# Side chains at the interface of a minibinder and LptC

The target is the LPS export ABC transporter periplasmic protein LptC from Candidatus Ornithospirochaeta.

Target sequence: MRKLLLIALSLLLITSCSFRSGDEESHEKAVLPDIILENADYTLGQRDENPIYINSTRMTFFSHDHKAIVENISFTSYNDDGSIAVEGSAGHGEIDTDSRTMNLSGGVSLKASSGDMMIEAESLIFDSENGEIEADGNVRVSSEDGVFAGTGFRGDLLEEVYAFRTITEGVFEL

Starting binder sequence: KKILVLKDGETDKKAFLKKLIKLLKEAPKKTSIDFPVVEDDDGELEIEIESKSGKTLVIRWDDDDYFTIYPPKQ

Predicted structure:
Amino acid sequence: MRKLLLIALSLLLITSCSFRSGDEESHEKAVLPDIILENADYTLGQRDENPIYINSTRMTFFSHDHKAIVENISFTSYNDDGSIAVEGSAGHGEIDTDSRTMNLSGGVSLKASSGDMMIEAESLIFDSENGEIEADGNVRVSSEDGVFAGTGFRGDLLEEVYAFRTITEGVFEL
Amino acid sequence: KKILVLKDGETDKKAFLKKLIKLLKEAPKKTSIDFPVVEDDDGELEIEIESKSGKTLVIRWDDDDYFTIYPPKQ
Repeated sequence: MRKLLLIALSLLLITSCSFRSGDEESHEKAVLPDIILENADYTLGQRDENPIYINSTRMTFFSHDHKAIVENISFTSYNDDGSIAVEGSAGHGEIDTDSRTMNLSGGVSLKASSGDMMIEAESLIFDSENGEIEADGNVRVSSEDGVFAGTGFRGDLLEEVYAFRTITEGVFEL
Repeated sequence: KKILVLKDGETDKKAFLKKLIKLLKEAPKKTSIDFPVVEDDDGELEIEIESKSGKTLVIRWDDDDYFTIYPPKQ
């Protein structure tokens, strides 16, 4: 009985050094990903909060930085009654997993409430916890009542209020 | 239906709002309704637009130089 736990302990020590490259806890000062997911389904905000359900083709977590980078993202949140509250998509995103702020780019589309209001931009910042949106570039807002487009955008999805510093297009449906 | 194309950097909020009111009055037959425009002491302007369905759309130009669009109410 010479092949006891001593050999297993030695093998564990050898693999520990190599295996710990994926677990870089001692090197947290470096910005290294610790998880990469392909064709990911992820849920943001799982405690007593309204979760956001995320799908993407690639999701890269930097847990030390509380950050995820996503490619080809789509996301949905729900009201308490189970209806869709917000749904959106973008080509690229950076998510702060603590604040739930999404920095979205590569063609962004958001639908709010009954899916009657749509917000379109090349890039925007979505504060999903507070339902707030900001964008510096051109934004187009469509609803059953009309279309507004402009720059210097800010919006509140909960109040369904939005504003521009400069309006470049306005069409009313009367 | 009318499309208003505004110059980038329009800074005269009364001139902008007058253009908007004019465009709304030229829109289809339902624009015969009066558009109440309210100006307070701070120069903040507001216009109310009532749709065929009775929804009220409000647009306000505030003292932060934002044009704020409020959701329709019934």

All structures and outcomes here are computed, and none comes from an experiment.

## Around the target's F148, F172 and Y162–R165 strand

Variant L20→Y/L57→R is predicted to roughly preserve affinity, so the starting design stays. In the binder's strand 4, L57 only grazes F172 (residues numbered above 100 are always the target's). R57 rests against that ring and forms a salt bridge with D145. In the helix, however, Y20 makes less contact with F172 than the leucine does, and F16 leaves I167. Gains and losses may cancel.

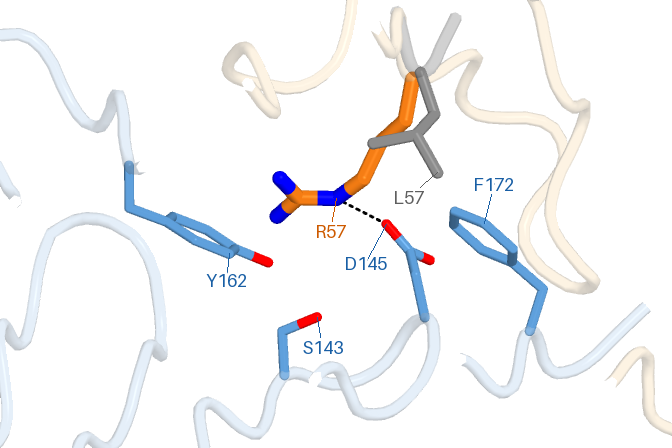
L57→R near S143, D145, Y162 and F172, with the old side chain gray, the new one orange and target residues blue. These views use one predicted model apiece and draw its polar contacts as dashes; the description keeps to bonds found in a majority of the models.

Relative to the starting design, I3→L/I59→M/I69→N is predicted to disfavor complex formation, and it is dropped. Originally I3 touches V171, I59 lies against F148 and F172, and I69 sits among F148, Y162 and F164. The variant cannot be placed reliably. A polar asparagine among aromatic rings is a plausible culprit, though the three mutations cannot be separated.

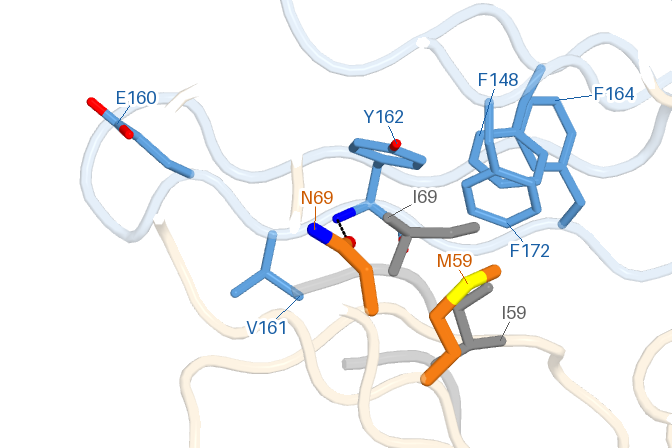
I69→N and I59→M beside the target's F148, Y162, F164 and F172.

In silico, K52→I/Y66→Q/T68→Y should lower affinity, and it is not kept. Before mutation, the loop residue K52 touches L174, while in strand 5 Y66 spreads over R154, A163, F164 and R165, and T68 meets A163. No dependable binding mode emerges. Glutamine may cover that surface poorly, or tyrosine may crowd position 68.

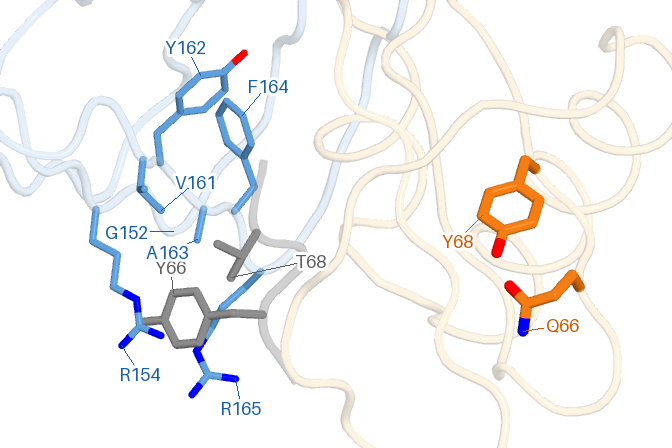
Y66→Q and T68→Y, laid onto the earlier design's pose, near the target's R154, A163, F164 and R165.

The L57→W variant is predicted to associate more readily with the target and becomes the best design so far. Where leucine hardly reaches F172, the indole lies against D145, G146, F148 and F172. Nearby, S51 replaces K52 on L174, K55 settles against D145, and P71 moves from E160 to Y162. This mutation comes alone, so the gain belongs to it, probably because the broad ring covers surface that leucine leaves open.

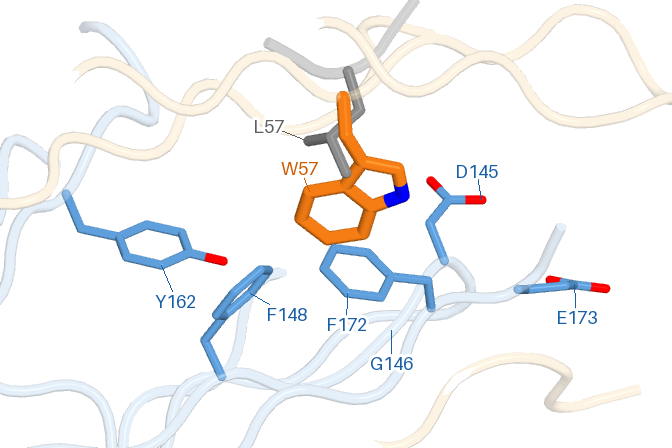
L57→W among the target's D145, G146, F148 and F172.

With P28→E/K55→F/F67→A, predicted binding gets far worse, and the variant is discarded. P28 has no persistent partner, but K55 forms a salt bridge with D145, and F67 leans on R165 and I167 while its backbone pairs with F164. The new complex is too uncertain to inspect. Still, phenylalanine cannot supply the lysine's charge, and alanine removes most of a hydrophobic side chain, so either could hurt.

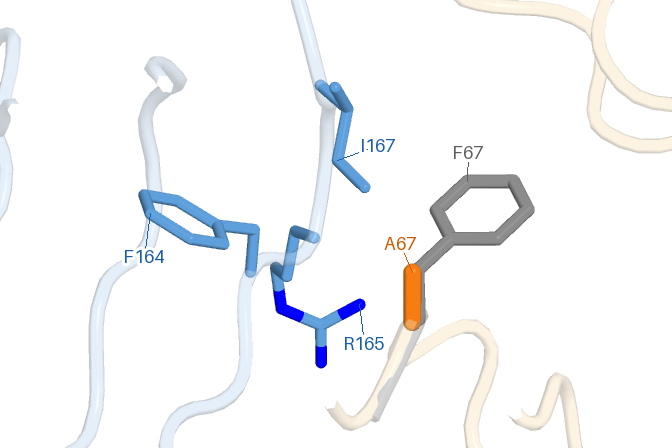
F67→A beside the target's F164, R165 and I167.

## Binder strands 1 and 5 and their neighbors

The I3→L/L4→F/D65→E combination is about neutral for predicted affinity and is not carried forward. In strand 1, L3 keeps the isoleucine's backbone hydrogen bond to F172 and its contact with L174. F4 still touches F172 but lacks the backbone bond that L4 makes. Either acid at 65 only brushes F164 and R165. The contacts change little, consistent with the outcome.

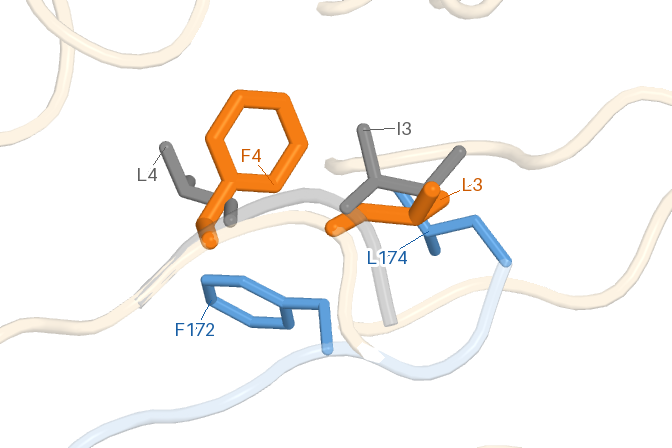
L4→F and I3→L with the target's F172 and L174.

Variant D65→W/Y66→W/I69→W is predicted to lower affinity sharply and is rejected. D65 is peripheral, but Y66 hydrogen-bonds to R165 as well as lying across it, and I69 combines its contacts among the aromatic rings with a backbone bond to Y162. No convincing arrangement is found for the variant. Three indoles may be too bulky for a strand that must approach closely enough to pair backbones.

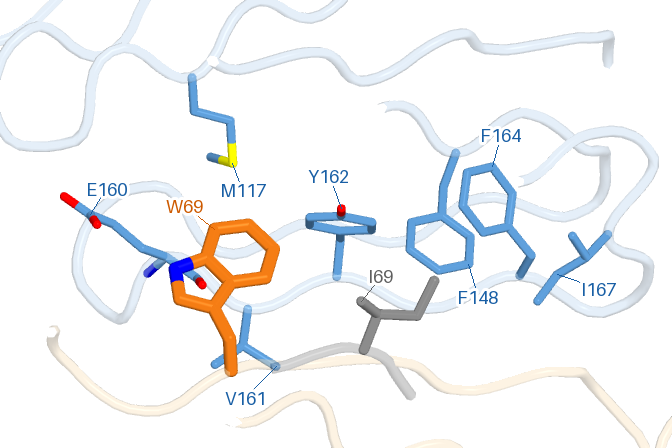
I69→W, laid onto the earlier design's pose, among the target's F148, Y162 and F164.

Compared with the best design so far, L6→E/I69→V is expected to disfavor binding, so it is set aside. L6 lies against G170 and bonds to its backbone, whereas E6 merely skims T168. V69 keeps the backbone bond to Y162 and the contact with F148, but no longer packs against Y162 or F164. F16 also loses I167. Both the new charge and the shorter side chain could loosen the fit.

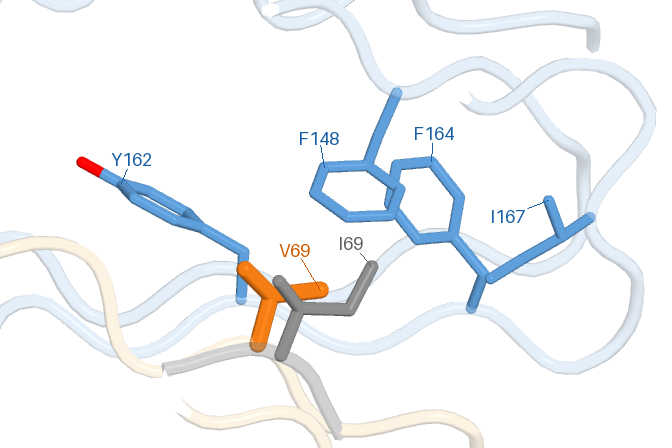
I69→V with the target's F148, Y162, F164 and I167.

By computation, S51→T/Y66→F should lower affinity, and the pair is not kept. F66 covers the same residues as tyrosine, but the hydrogen bond to R165 is gone. In strand 3, T51 leaves the serine's partner, L174, and hydrogen-bonds to D145, while K55 and P72 lose their hold on that aspartate. New backbone bonds from K2 to L174 and K52 to E173 apparently do not compensate. The cost could lie in the missing hydroxyl, the lost K55 salt bridge, or both.

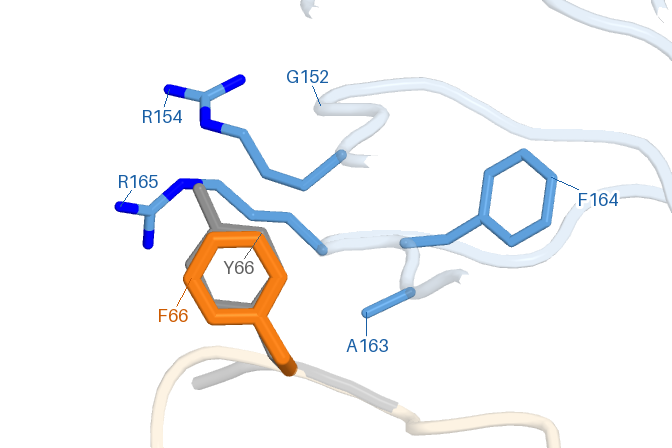
Y66→F against the target's R154, A163, F164 and R165.

The D8→L/D64→I/F67→Y variant is modelled as associating far less readily and goes no further. Both aspartates sit in loops and make backbone hydrogen bonds, D8 to T168 and D64 to R165, while F67 rests on R165 and I167. With no trustworthy structure for the variant, the cause is uncertain. Hydrophobic replacements might reshape the loops, or the added hydroxyl might sit poorly beside I167.

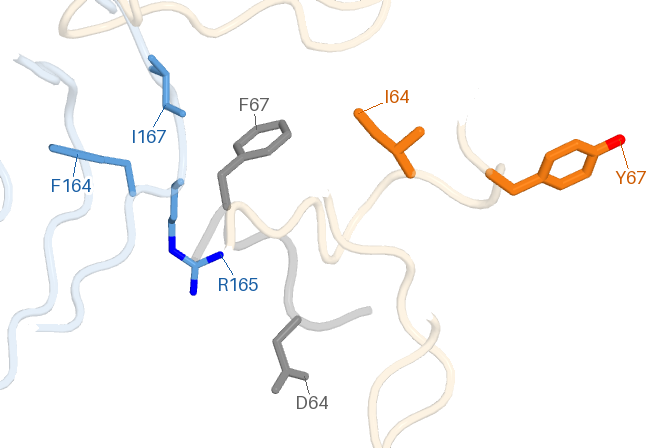
F67→Y and D64→I, laid onto the earlier design's pose, near the target's F164, R165 and I167.

## Along the target's C-terminal strands

With L4→I/I59→F, predicted binding gets better, and both mutations join W57 in the best design so far. I4 trades the leucine's backbone bond and packing with F172 for contact with V171. F59 meets F148 and F172 as isoleucine does, but now offers them an aromatic ring. W57 gains a hydrogen bond to the E173 backbone, while P72 leaves D145. Fuller aromatic packing is an attractive explanation, although neither mutation is tested alone.

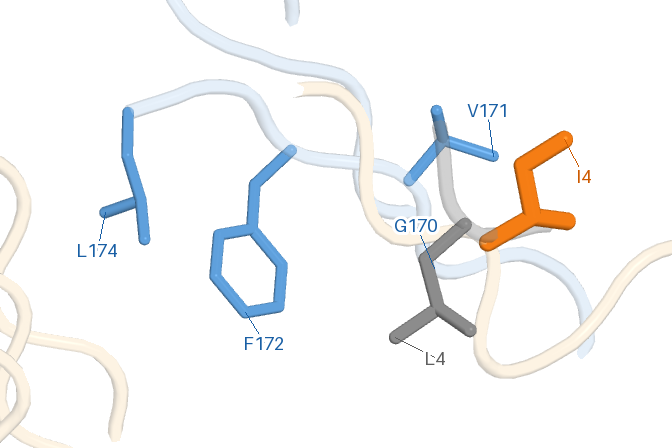
L4→I alongside the target's G170, V171, F172 and L174.

The S32→L/S51→T/T68→S combination enhances predicted affinity, and all three mutations are kept. The loop residue S32 has no lasting contact, whereas L32 reaches L174, as I33 and I49 withdraw from it. T51 this time stays on L174, and the smaller S68 eases off A163, only brushing it and Y162. Leucine against leucine may provide the gain. S51→T also appears in an earlier losing variant, a reminder that a group's outcome need not describe each member.

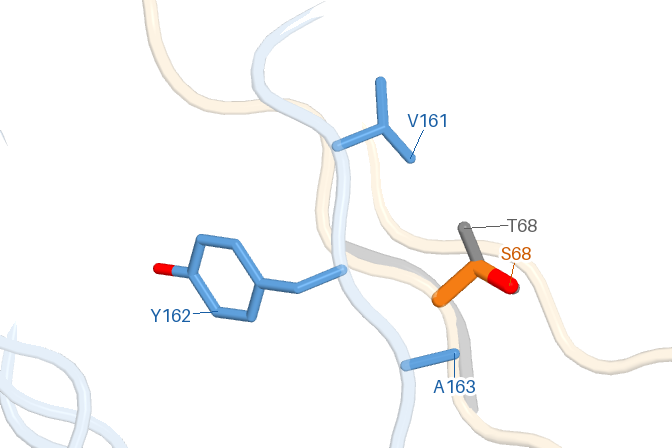
T68→S opposite the target's V161, Y162 and A163.

Variant F67→I/I69→L is predicted to weaken binding greatly and is dropped. Both backbone bonds survive, and I67 touches I167 as phenylalanine does. L69, however, packs against F148 alone, losing Y162 and F164. Farther away, L32 and T51 release L174 and W57 loses its bond to E173, although K1 gains a salt bridge there and I3 meets V171. Since leucine and isoleucine are isomers, the lost packing suggests that shape matters at 69.

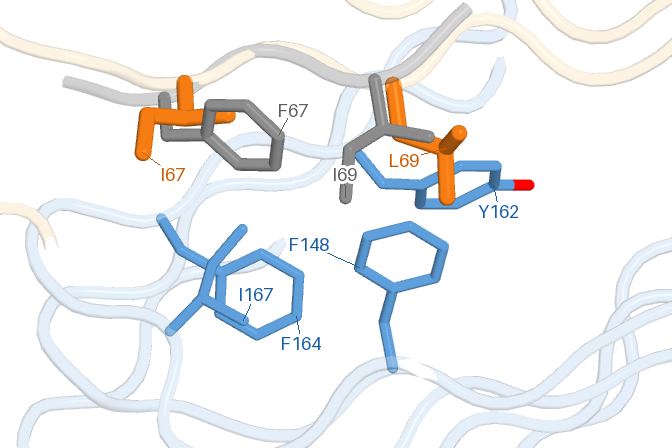
I69→L and F67→I with the target's F148, Y162, F164 and I167.

## The binder's helix and loops

Relative to the best design so far, K13→P/F67→L is predicted to favor complex formation, and both mutations are adopted. K13 makes no consistent contact, but proline at this helix position sits against R165 and I167. L67 retains the backbone bond to F164 and the contact with I167, so a ring appears dispensable there. In addition, L6 meets I167, E10 meets T166, and T11 pairs with the I167 backbone. The rigid proline, the smaller leucine or both may let this segment lie closer.

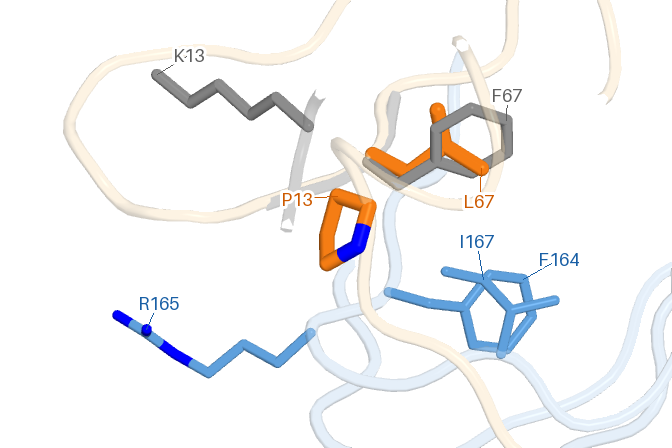
F67→L and K13→P around the target's F164, R165 and I167.

In silico, D8→L/K52→L should lower affinity by a wide margin, and it is rejected. Locally little looks amiss: L8 makes a backbone bond to T168, which D8 now only grazes, and L52 brushes L174 where lysine has no regular partner. Strand 1 rearranges, though. The backbone bonds from K1 to L174 and I3 to F172 disappear, K2 leaves V171 to pair with L174, and K1 forms a salt bridge with E173. This altered pairing may account for the loss.

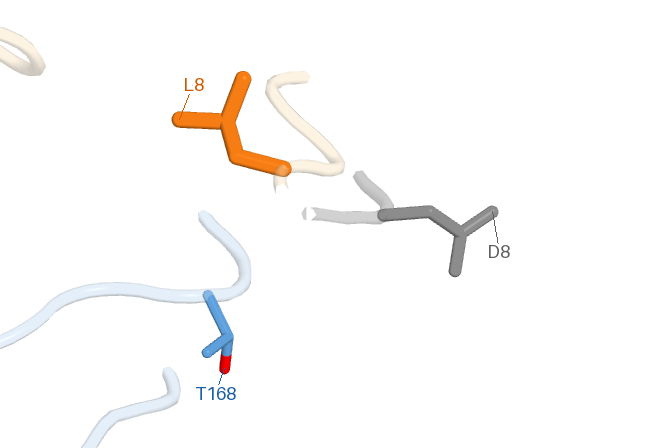
D8→L next to the target's T168.

The F35→Y variant is expected to associate about as readily as the best design so far, which therefore stays. Neither ring at this loop position makes sustained contact with the target, so the added hydroxyl presumably has nothing there to engage.

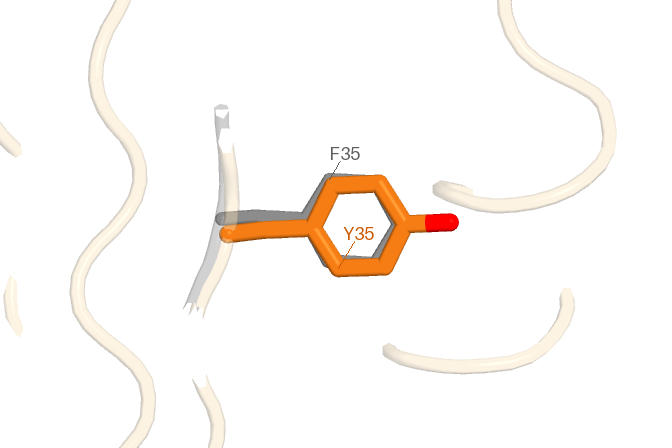
F35→Y, with no target residue close enough to be drawn.

## The whole interface

The overall best design carries L4→I/K13→P/S32→L/S51→T/L57→W/I59→F/F67→L/T68→S. It is predicted to bind far better than the starting design, and its interface is modelled with confidence.

Final binder sequence: KKIIVLKDGETDPKAFLKKLIKLLKEAPKKTLIDFPVVEDDDGELEIEIETKSGKTWVFRWDDDDYLSIYPPKQ

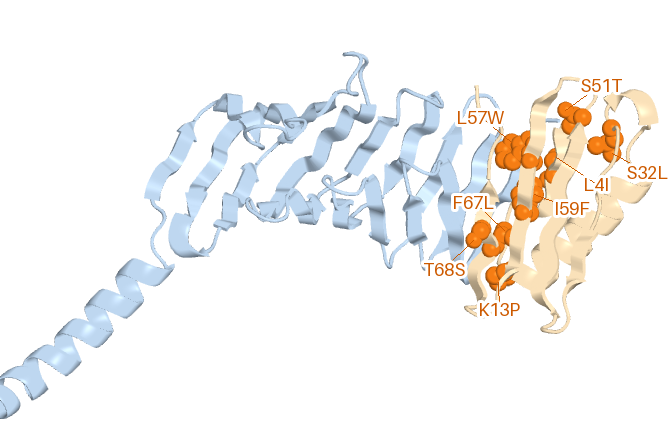
The final complex, with the target pale blue, the binder pale orange and side chains that differ from the start as orange spheres.

The predictions favor a binder that pairs backbones with two stretches of the target: binder residues 1 to 6 with G170, F172 and L174, and strand 5 with Y162 and F164. Around the target's F148 and F172 they favor large hydrophobic side chains, with W57 the best-supported choice and F59 beside it. Position 69 appears to suit isoleucine, since every variant replacing it fares worse, though always with other mutations present. L32 and T51 cover L174, while L6, P13, F16 and L67 give I167 nonpolar company.

Among the polar contacts, the predictions favor keeping K55 opposite D145, the D64 backbone bond to R165, and tyrosine at 66, which both packs against and hydrogen-bonds to R154 and R165. They argue against crowding strand 5 with tryptophans, putting polar or charged residues at 6 and 69, and making loop positions 8, 52 and 64 hydrophobic, although each of these warnings rests on mutations made in groups.